# Swapping side chains on an antibody against a bacterial carrier domain

The target is a carrier domain-containing protein from bacteria.

Target sequence: MEEKLKEIMAEIFGVKREEINDDSGMNNMEAWDSLSHLQLIAMIEERFGISIDTDNLMKMTSFGDIKKILESQNVKN

Starting antibody Fv, numbered sequentially along its heavy (H:) and light (L:) chains, with target residues left unprefixed below: VH: QVQLQESGPGLVKPSETLSVTCTVSGGSISSGGDYWGWIRQPPGKGLEWIGSISYSGRTLYNPSLKSRVTISVDTSKNQFSLKLSSVTAADTAVYYCARLEGSYDDDSPLDIAFLFAHWGQGTLVTVSS VL: DIQMTQSPSTLSASVGDSVTITCRASQSVYYFLAWYQQKPGKAPKLLIYKADTLQSGVPSRFSGSGSGTEFTLTISSLQPDDFATYYCQQVFGNPITFGQGTKLEIK

A model of the two together, with the target as the first chain:
Amino acid sequence: MEEKLKEIMAEIFGVKREEINDDSGMNNMEAWDSLSHLQLIAMIEERFGISIDTDNLMKMTSFGDIKKILESQNVKN
Amino acid sequence: QVQLQESGPGLVKPSETLSVTCTVSGGSISSGGDYWGWIRQPPGKGLEWIGSISYSGRTLYNPSLKSRVTISVDTSKNQFSLKLSSVTAADTAVYYCARLEGSYDDDSPLDIAFLFAHWGQGTLVTVSS
Amino acid sequence: DIQMTQSPSTLSASVGDSVTITCRASQSVYYFLAWYQQKPGKAPKLLIYKADTLQSGVPSRFSGSGSGTEFTLTISSLQPDDFATYYCQQVFGNPITFGQGTKLEIK
Repeated sequence: MEEKLKEIMAEIFGVKREEINDDSGMNNMEAWDSLSHLQLIAMIEERFGISIDTDNLMKMTSFGDIKKILESQNVKN
Repeated sequence: QVQLQESGPGLVKPSETLSVTCTVSGGSISSGGDYWGWIRQPPGKGLEWIGSISYSGRTLYNPSLKSRVTISVDTSKNQFSLKLSSVTAADTAVYYCARLEGSYDDDSPLDIAFLFAHWGQGTLVTVSS
Repeated sequence: DIQMTQSPSTLSASVGDSVTITCRASQSVYYFLAWYQQKPGKAPKLLIYKADTLQSGVPSRFSGSGSGTEFTLTISSLQPDDFATYYCQQVFGNPITFGQGTKLEIK
């Protein structure tokens, strides 16, 4: 899960996978804006084969938060 | 008010590169939060999004066109441009530039909306021998 | 790609009628859907964004509803100016995609 999520984020934001940590988020990544946020969510749903609750869309604003939400939906590493 | 105007050659030969430039007036491309996009419409057909670019040069391309598309921005001229390589008759269309506007609400910082509220008038580009 | 399928493709109606146009997405786009009006020789004009939010300057006879995979545009009390082609558009997934259009014709 964690490795796959980093790959997705690296692809969407145009950053290296190694640069992503738990604090990486909309507040500190210039490439993470509202449009790229929607694309991130869409790619997570596609690559993990899941449907994310609308309330969770609004909470998935950092790598750490995304991990917690995906774990709560039983997404495996 | 923001206005967009397309310009470029109306006729392009097959296998060559299609090039269109959008000039923005009444506002600045350097404003954050917005993307600047290209949409095309073949005569009598529907709309296809080609791609968009931010003021900082970050591009988003339609995967079906990505291998042939380059979108660039020139903030000093307040312009952004489309190049589409290796064109065929299937690339004949009206080409629109448009502003993809981001919407943020201070009371709801994750109230995400993106919308094409400002469009150029469109320019027909014909691919013909 | 997220496919957006509009129905009907063509709709005939009279001034004063109320009409409904449907847009169906191949997967959930949540509420990230917009509606546009286009007249011949003109660029599309934004009517509705976020599925149900009316763009500034658009008459209140236009309304939108839906979420997820099914959306509707309703035009009550049709005016002569409303005969045009209408497109839905999702902005959730890459690529951004439009419906194939619904042409609203005068009967």

Nothing here was measured: every structure and every effect on binding comes from a computer prediction.

## 1. H:Leu60Pro + L:Asn94Leu

H:Leu60, in CDR-H2, rests against the target's Leu35, while L:Asn94, in CDR-L3, grazes Gln39. With both swaps, the modelled interaction gets much stronger, and this becomes the working design.

The proline only brushes Gln39, but the new leucine lies against it. H:Arg58 also gains a hydrogen bond to Gln39 and contact with Ser36. Better enclosure of Gln39 may outweigh the contacts lost at Leu35 and Thr54, though neither swap can be credited alone.

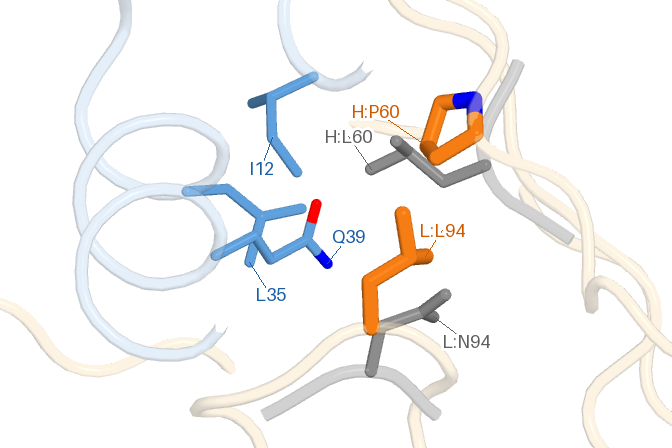
H:Leu60Pro + L:Asn94Leu near Ile12, Leu35 and Gln39, with old side chains gray, new ones orange and target residues blue. The close-ups each come from a single predicted structure, whose polar contacts are dashed; the text goes by what most predictions agree on, which may be fewer bonds.

## 2. L:Tyr30Asn + L:Phe92Val

L:Tyr30, in CDR-L1, touches Leu57 and hydrogen-bonds to Glu45 and the Ile52 backbone. L:Phe92, in CDR-L3, covers Leu38, Ile41 and Ala42. The pair is predicted to be severely damaging.

No reliable binding arrangement emerges. Asparagine probably cannot match tyrosine's reach, and valine offers the hydrophobic patch far less surface.

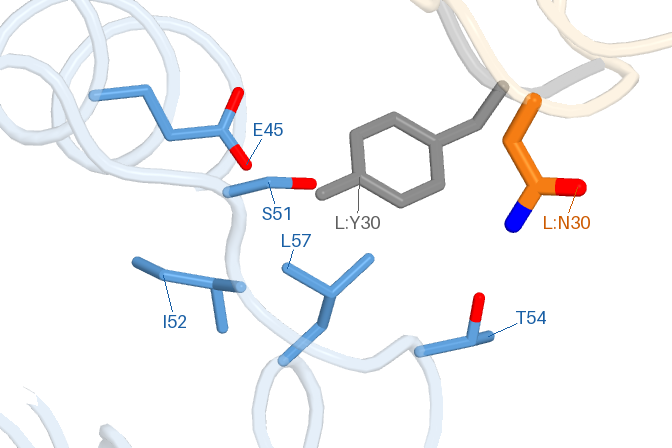
L:Tyr30Asn, overlaid on the earlier design's pose, beside Glu45, Ile52 and Leu57.

## 3. H:Ser56Arg + L:Gly93His

H:Ser56, in CDR-H2, sits against Glu30, and L:Gly93 skims Gln39 and Ala42. This design comes out behind in the prediction.

Arginine forms a salt bridge with Glu30, but the backbone hydrogen bond between L:Phe92 and Gln39 disappears, as does H:Arg58's contact with Ser36. Histidine, which hardly meets the target, may disturb a loop shape that glycine allows.

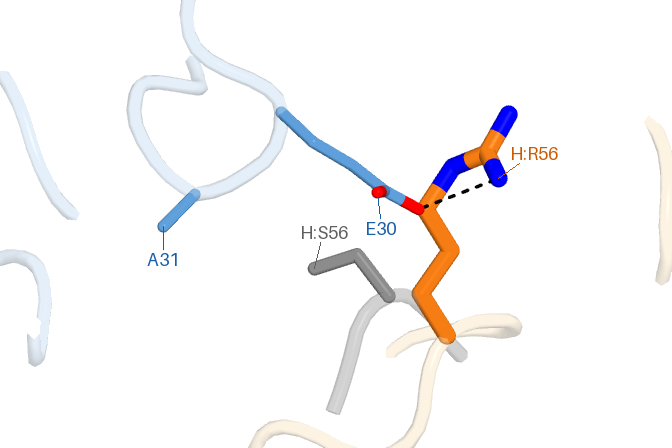
H:Ser56Arg beside Glu30 and Ala31.

## 4. H:Tyr35Asn + L:Phe92Ile

H:Tyr35, in CDR-H1, hydrogen-bonds to Asp33 and leans on Leu35, while L:Phe92 spans Leu38, Ile41 and Ala42. Swapping both is predicted to impair binding sharply.

The model cannot place the antibody with confidence. Shrinking an aromatic residue on each chain plausibly removes too much support at once.

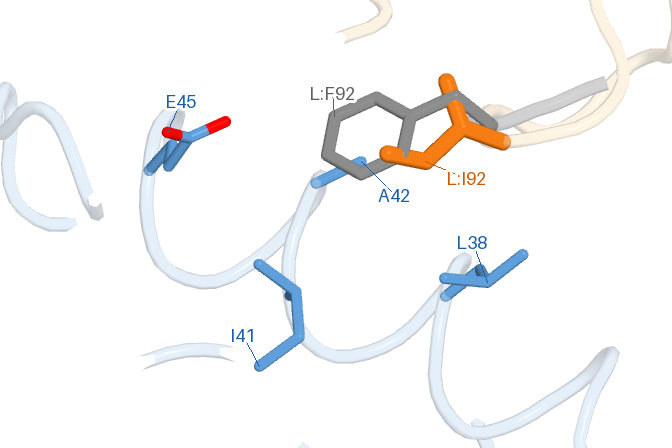
L:Phe92Ile with Leu38, Ile41, Ala42 and Glu45.

## 5. L:Phe32Leu + L:Phe92Leu

Both phenylalanines touch Leu38, L:Phe32 from CDR-L1 and L:Phe92 as part of its wider patch. The modelled interaction gets much weaker.

The leucines still meet Leu38, but L:Leu92 misses Ile41, and L:Tyr30 no longer lies against Glu45. Being hydrophobic seems insufficient here: a broad ring may both fill the space and brace its neighbors.

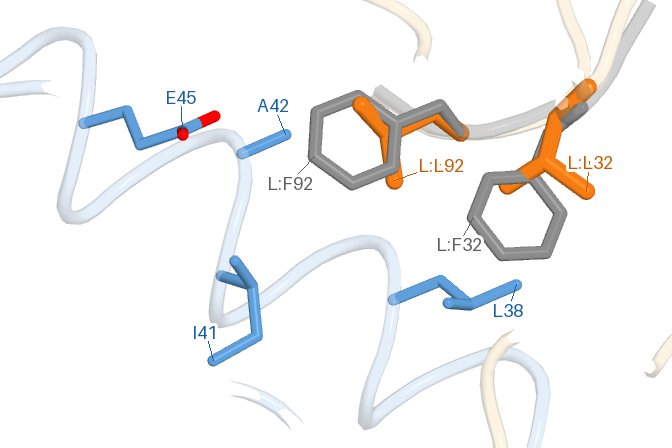
L:Phe92Leu + L:Phe32Leu around Leu38, Ile41, Ala42 and Glu45.

## 6. L:Phe92Thr + L:Leu94Thr

These CDR-L3 residues lie along one target helix, L:Phe92 over Leu38, Ile41 and Ala42, and L:Leu94 against Gln39. The double threonine falls far behind in the prediction.

L:Thr92 retains only the backbone hydrogen bond to Gln39, and L:Thr94 makes just glancing contact. Small polar side chains probably leave the helix face poorly covered.

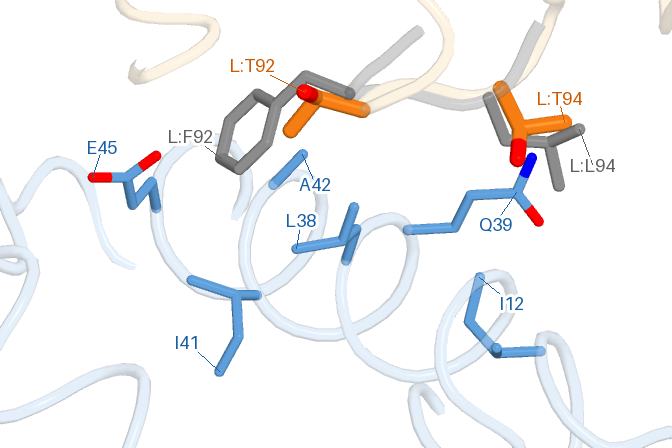
L:Phe92Thr + L:Leu94Thr beside Leu38, Gln39, Ile41 and Ala42.

## 7. H:Phe114Leu

H:Phe114, in CDR-H3, contacts Ser34 and Leu35. This single swap is predicted to be advantageous and joins the working design.

Leucine keeps both contacts and adds Leu38. Nearby, H:Leu100 meets Leu35 and H:Ile112 meets His37, although L:Phe92 loses its backbone hydrogen bond. The smaller, branched side chain apparently lets CDR-H3 settle more closely onto the helix.

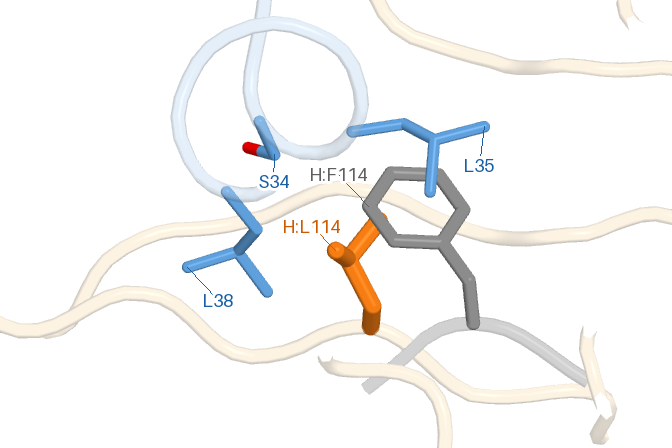
H:Phe114Leu with Ser34, Leu35 and Leu38.

## 8. L:Tyr31Leu + L:Phe32His

In CDR-L1, L:Tyr31 lightly touches Met58 and L:Phe32 rests on Leu38. Predicted binding suffers heavily.

L:Leu31 finds no lasting partner, and H:Ile112 loses Met58. Histidine still reaches Leu38, but its polar ring is probably a poorer match for that greasy side chain.

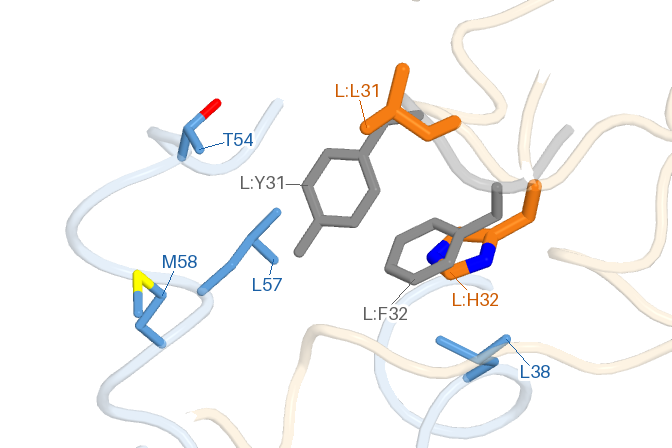
L:Phe32His + L:Tyr31Leu near Leu38, Thr54, Leu57 and Met58.

## 9. H:Tyr35Met + H:Ile112Phe

H:Tyr35 engages Asp33 and Leu35, while H:Ile112, in CDR-H3, touches Ser34, His37 and Met58. The modelled interaction gets weaker.

Phenylalanine extends its contacts to Met26 and Leu38, but methionine holds only Leu35. Losing the hydrogen bond to Asp33 may cost more than the ring adds, or the ring itself may fit awkwardly.

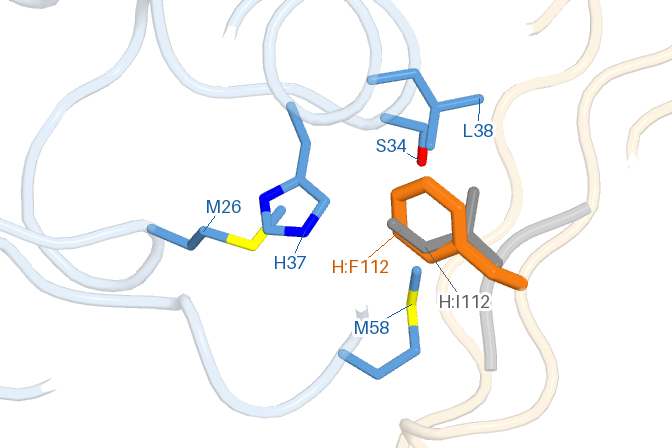
H:Ile112Phe among Met26, Ser34, His37, Leu38 and Met58.

## 10. H:Asp111Leu + L:Phe92Tyr

H:Asp111, in CDR-H3, just reaches Met58, and L:Phe92 covers its hydrophobic patch. Together the swaps are predicted to impair binding.

Tyrosine hydrogen-bonds to Glu45 but gives up Leu38. H:Leu111 meets Leu38 and Met58, while H:Ile112 loses His37 and Met58. The new contacts appear to displace better ones.

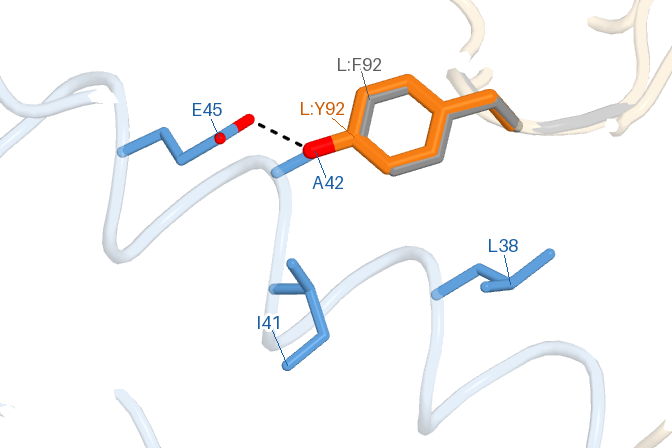
L:Phe92Tyr beside Leu38, Ile41, Ala42 and Glu45.

## 11. H:Leu110Ile + L:Pro95Ser

H:Leu110, in CDR-H3, rests on Met58, whereas L:Pro95, in CDR-L3, has no consistent target contact. This design comes out ahead in the prediction, and both swaps enter the working design.

Isoleucine nestles among Met26, His37, Met58 and Thr61 and forms a backbone hydrogen bond with Met58, which H:Pro109 now touches too. Serine stays off the target, but neighboring L:Leu94 gains Ala42 and a backbone hydrogen bond to Gln39. Isoleucine's branching may seat one loop while removing proline relaxes the other, so either could contribute.

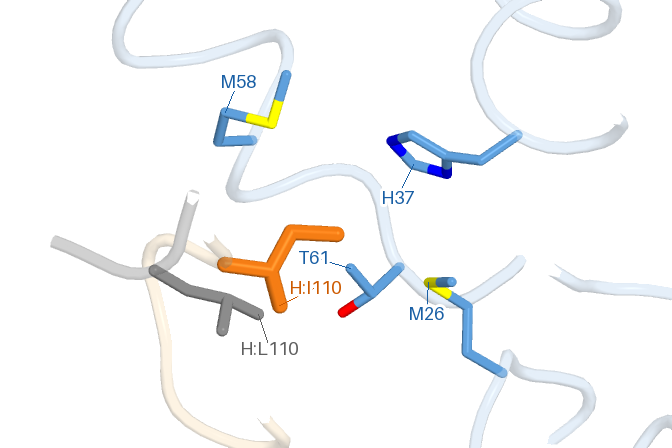
H:Leu110Ile among Met26, His37, Met58 and Thr61.

## 12. H:Tyr35Ser + H:Ser56Glu

H:Tyr35 hydrogen-bonds to Asp33 and touches Leu35, and H:Ser56 borders Glu30. The prediction puts this pair far behind.

H:Ser35 loses Asp33 and scarcely reaches Leu35, while the glutamate brings negative charge close to Asp33. H:Arg58 turns to a salt bridge with Asp33, abandoning Ile12, Ser36 and Gln39. Repulsion and lost anchoring probably both hurt.

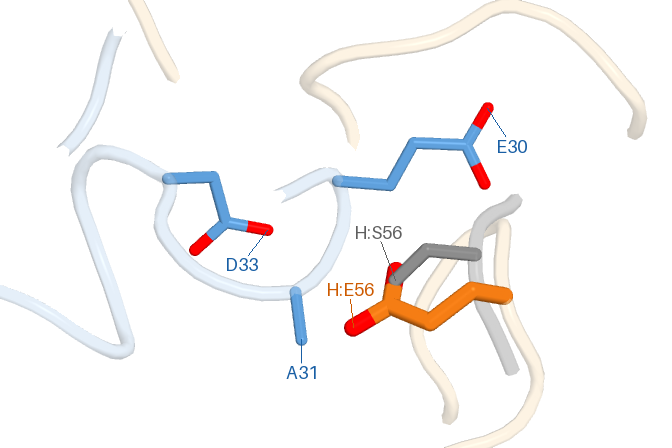
H:Ser56Glu near Glu30, Ala31 and Asp33.

## 13. H:Ile110Leu + L:Tyr30Arg

H:Ile110 sits among Met26, His37, Met58 and Thr61. L:Tyr30 touches Thr54 and Leu57 and hydrogen-bonds to Glu45 and Ile52. The combination is predicted to be damaging.

Restoring leucine forfeits Met58 and Thr61. Arginine forms a salt bridge with Glu45 and keeps Ile52 and Leu57, but loses Thr54. Charge pairing seemingly cannot offset the looser fit across these sites.

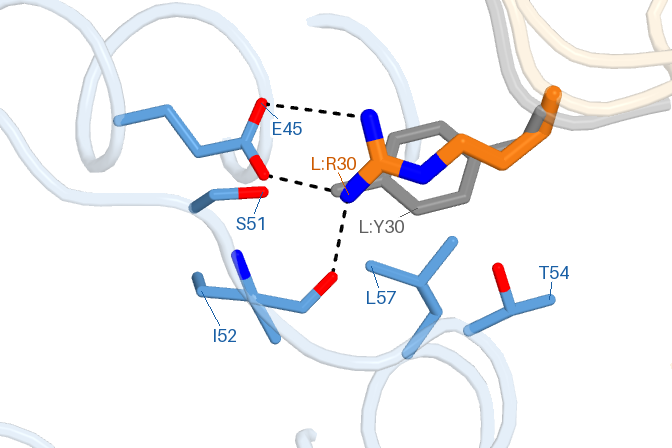
L:Tyr30Arg with Glu45, Ile52, Thr54 and Leu57.

## 14. H:Ile112Ser

H:Ile112 now touches Ser34, His37, Leu38 and Met58. With this swap alone, the modelled interaction weakens.

Serine manages only a faint contact with Met58, and H:Ser103, H:Tyr104 and H:Pro109 also lose contacts. Isoleucine's nonpolar bulk likely fills a hollow and supports the surrounding loop.

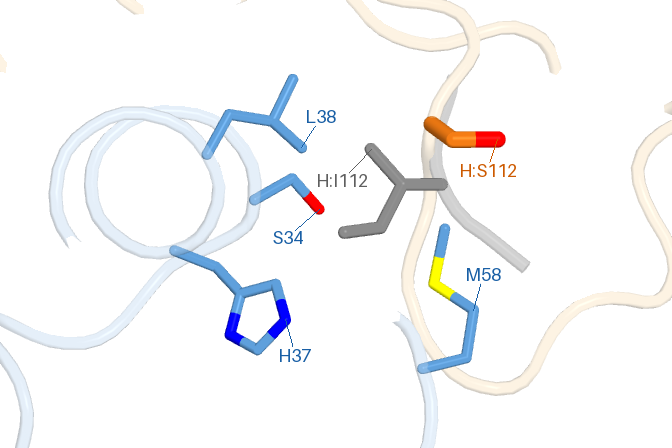
H:Ile112Ser beside Ser34, His37, Leu38 and Met58.

## 15. L:Tyr31Glu + L:Leu94Phe

L:Tyr31 skims Thr54 and Met58, while L:Leu94 lies across Gln39, Ala42 and Met43. Binding is predicted to drop steeply.

Phenylalanine keeps Met43 and the backbone hydrogen bond but no longer fits against Gln39 or Ala42, and H:Ile110 loses His37. The ring may be the wrong shape, and glutamate may be unwelcome beside an acidic target.

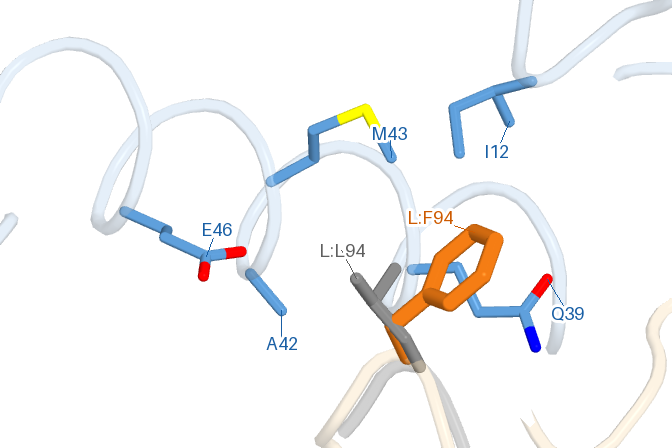
L:Leu94Phe near Gln39, Ala42 and Met43.

## 16. H:Tyr55Pro + H:Ser103Leu

H:Tyr55, in CDR-H2, brushes Glu30, and H:Ser103, in CDR-H3, makes a backbone hydrogen bond to Ser34. The modelled interaction gets far weaker.

That bond vanishes, along with contacts from H:Leu100, H:Tyr104 and H:Pro109, and proline only grazes Asp33. Distorted loops are a plausible cause, but the contacts do not fully explain so large a drop.

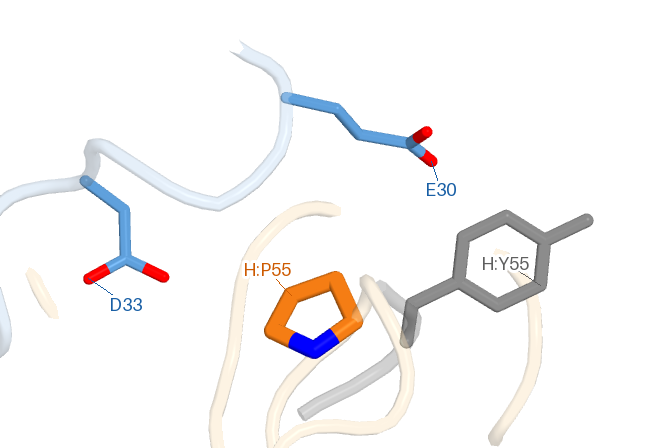
H:Tyr55Pro near Glu30 and Asp33.

## 17. H:Arg58Asp + H:Ser103Arg

H:Arg58, in CDR-H2, touches Ala31 and Ser36 and hydrogen-bonds to Gln39 and the Ile12 backbone. H:Ser103 bonds to Ser34. The swaps are predicted to be highly damaging.

Neither new residue keeps a stable contact, and H:Ile110 loses its backbone bond to Met58. Aspartate is short and cannot donate arginine's hydrogen bonds, which probably explains part of the loss.

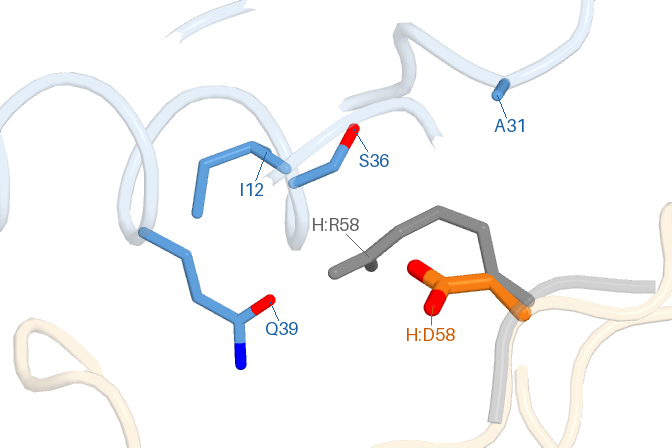
H:Arg58Asp with Ile12, Ala31, Ser36 and Gln39.

## 18. H:Gly102Glu

H:Gly102, in CDR-H3, makes only slight contact with Ser34. Glutamate is predicted to be tolerated, with no clear change, so the working design stays as it is.

The new side chain hydrogen-bonds to Ser34, but H:Ser103 loses its own bond there, and H:Tyr104 and H:Pro109 lose Met26 and Met58 respectively. Gain and loss appear to cancel.

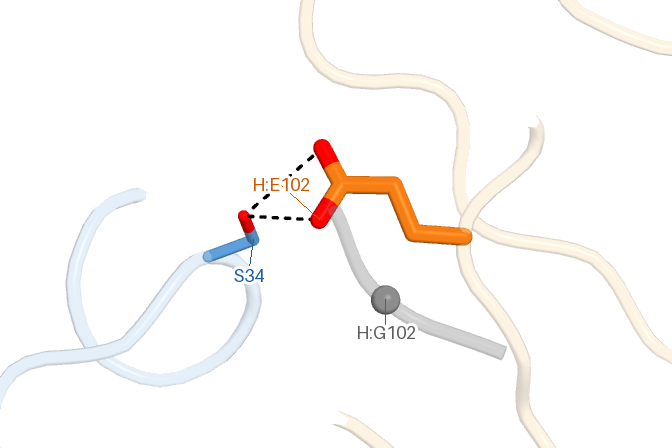
H:Gly102Glu beside Ser34.

## The final design

Design 11 is the best overall, carrying H:Leu60Pro + H:Leu110Ile + H:Phe114Leu + L:Asn94Leu + L:Pro95Ser. It comes out far ahead of the starting antibody in the prediction, with a confidently modelled interface.

Final sequence: VH: QVQLQESGPGLVKPSETLSVTCTVSGGSISSGGDYWGWIRQPPGKGLEWIGSISYSGRTPYNPSLKSRVTISVDTSKNQFSLKLSSVTAADTAVYYCARLEGSYDDDSPIDIALLFAHWGQGTLVTVSS VL: DIQMTQSPSTLSASVGDSVTITCRASQSVYYFLAWYQQKPGKAPKLLIYKADTLQSGVPSRFSGSGSGTEFTLTISSLQPDDFATYYCQQVFGLSITFGQGTKLEIK

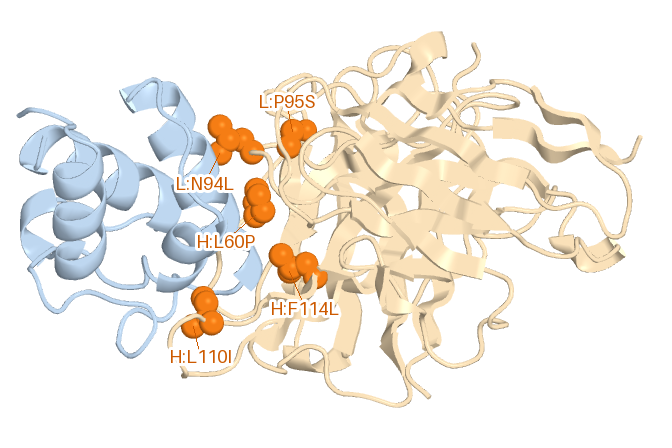
The whole final complex, with the target pale blue, the antibody pale orange and side chains that differ from the start as orange spheres.

## What this target wants

The predictions favor close nonpolar coverage of the helix running from Ser34 to Met43, and of neighboring Met58. In CDR-H3, that means branched aliphatic side chains: leucine at H:114, and isoleucine at H:112 and H:110. The first two are supported by single swaps, while the other preferences rest on paired ones.

On the light chain, the predictions favor phenylalanine at L:32 and L:92 around Leu38, and leucine at L:94 across Gln39, Ala42 and Met43. Every design that replaces L:Phe92 falls behind, even with tyrosine.

The polar anchors call for long side chains that both cover surface and donate hydrogen bonds: H:Tyr35 for Asp33, L:Tyr30 for Glu45 and the Ile52 backbone, and H:Arg58 for Gln39 and the Ile12 backbone. Serine is favored over bulkier residues at H:56 and H:103.

The predictions disfavor shrinking these anchors, putting small polar residues on the hydrophobic patches, and adding negative charge near Asp33. They also give little reason to pursue a new salt bridge or hydrogen bond when it comes at the expense of an existing close fit.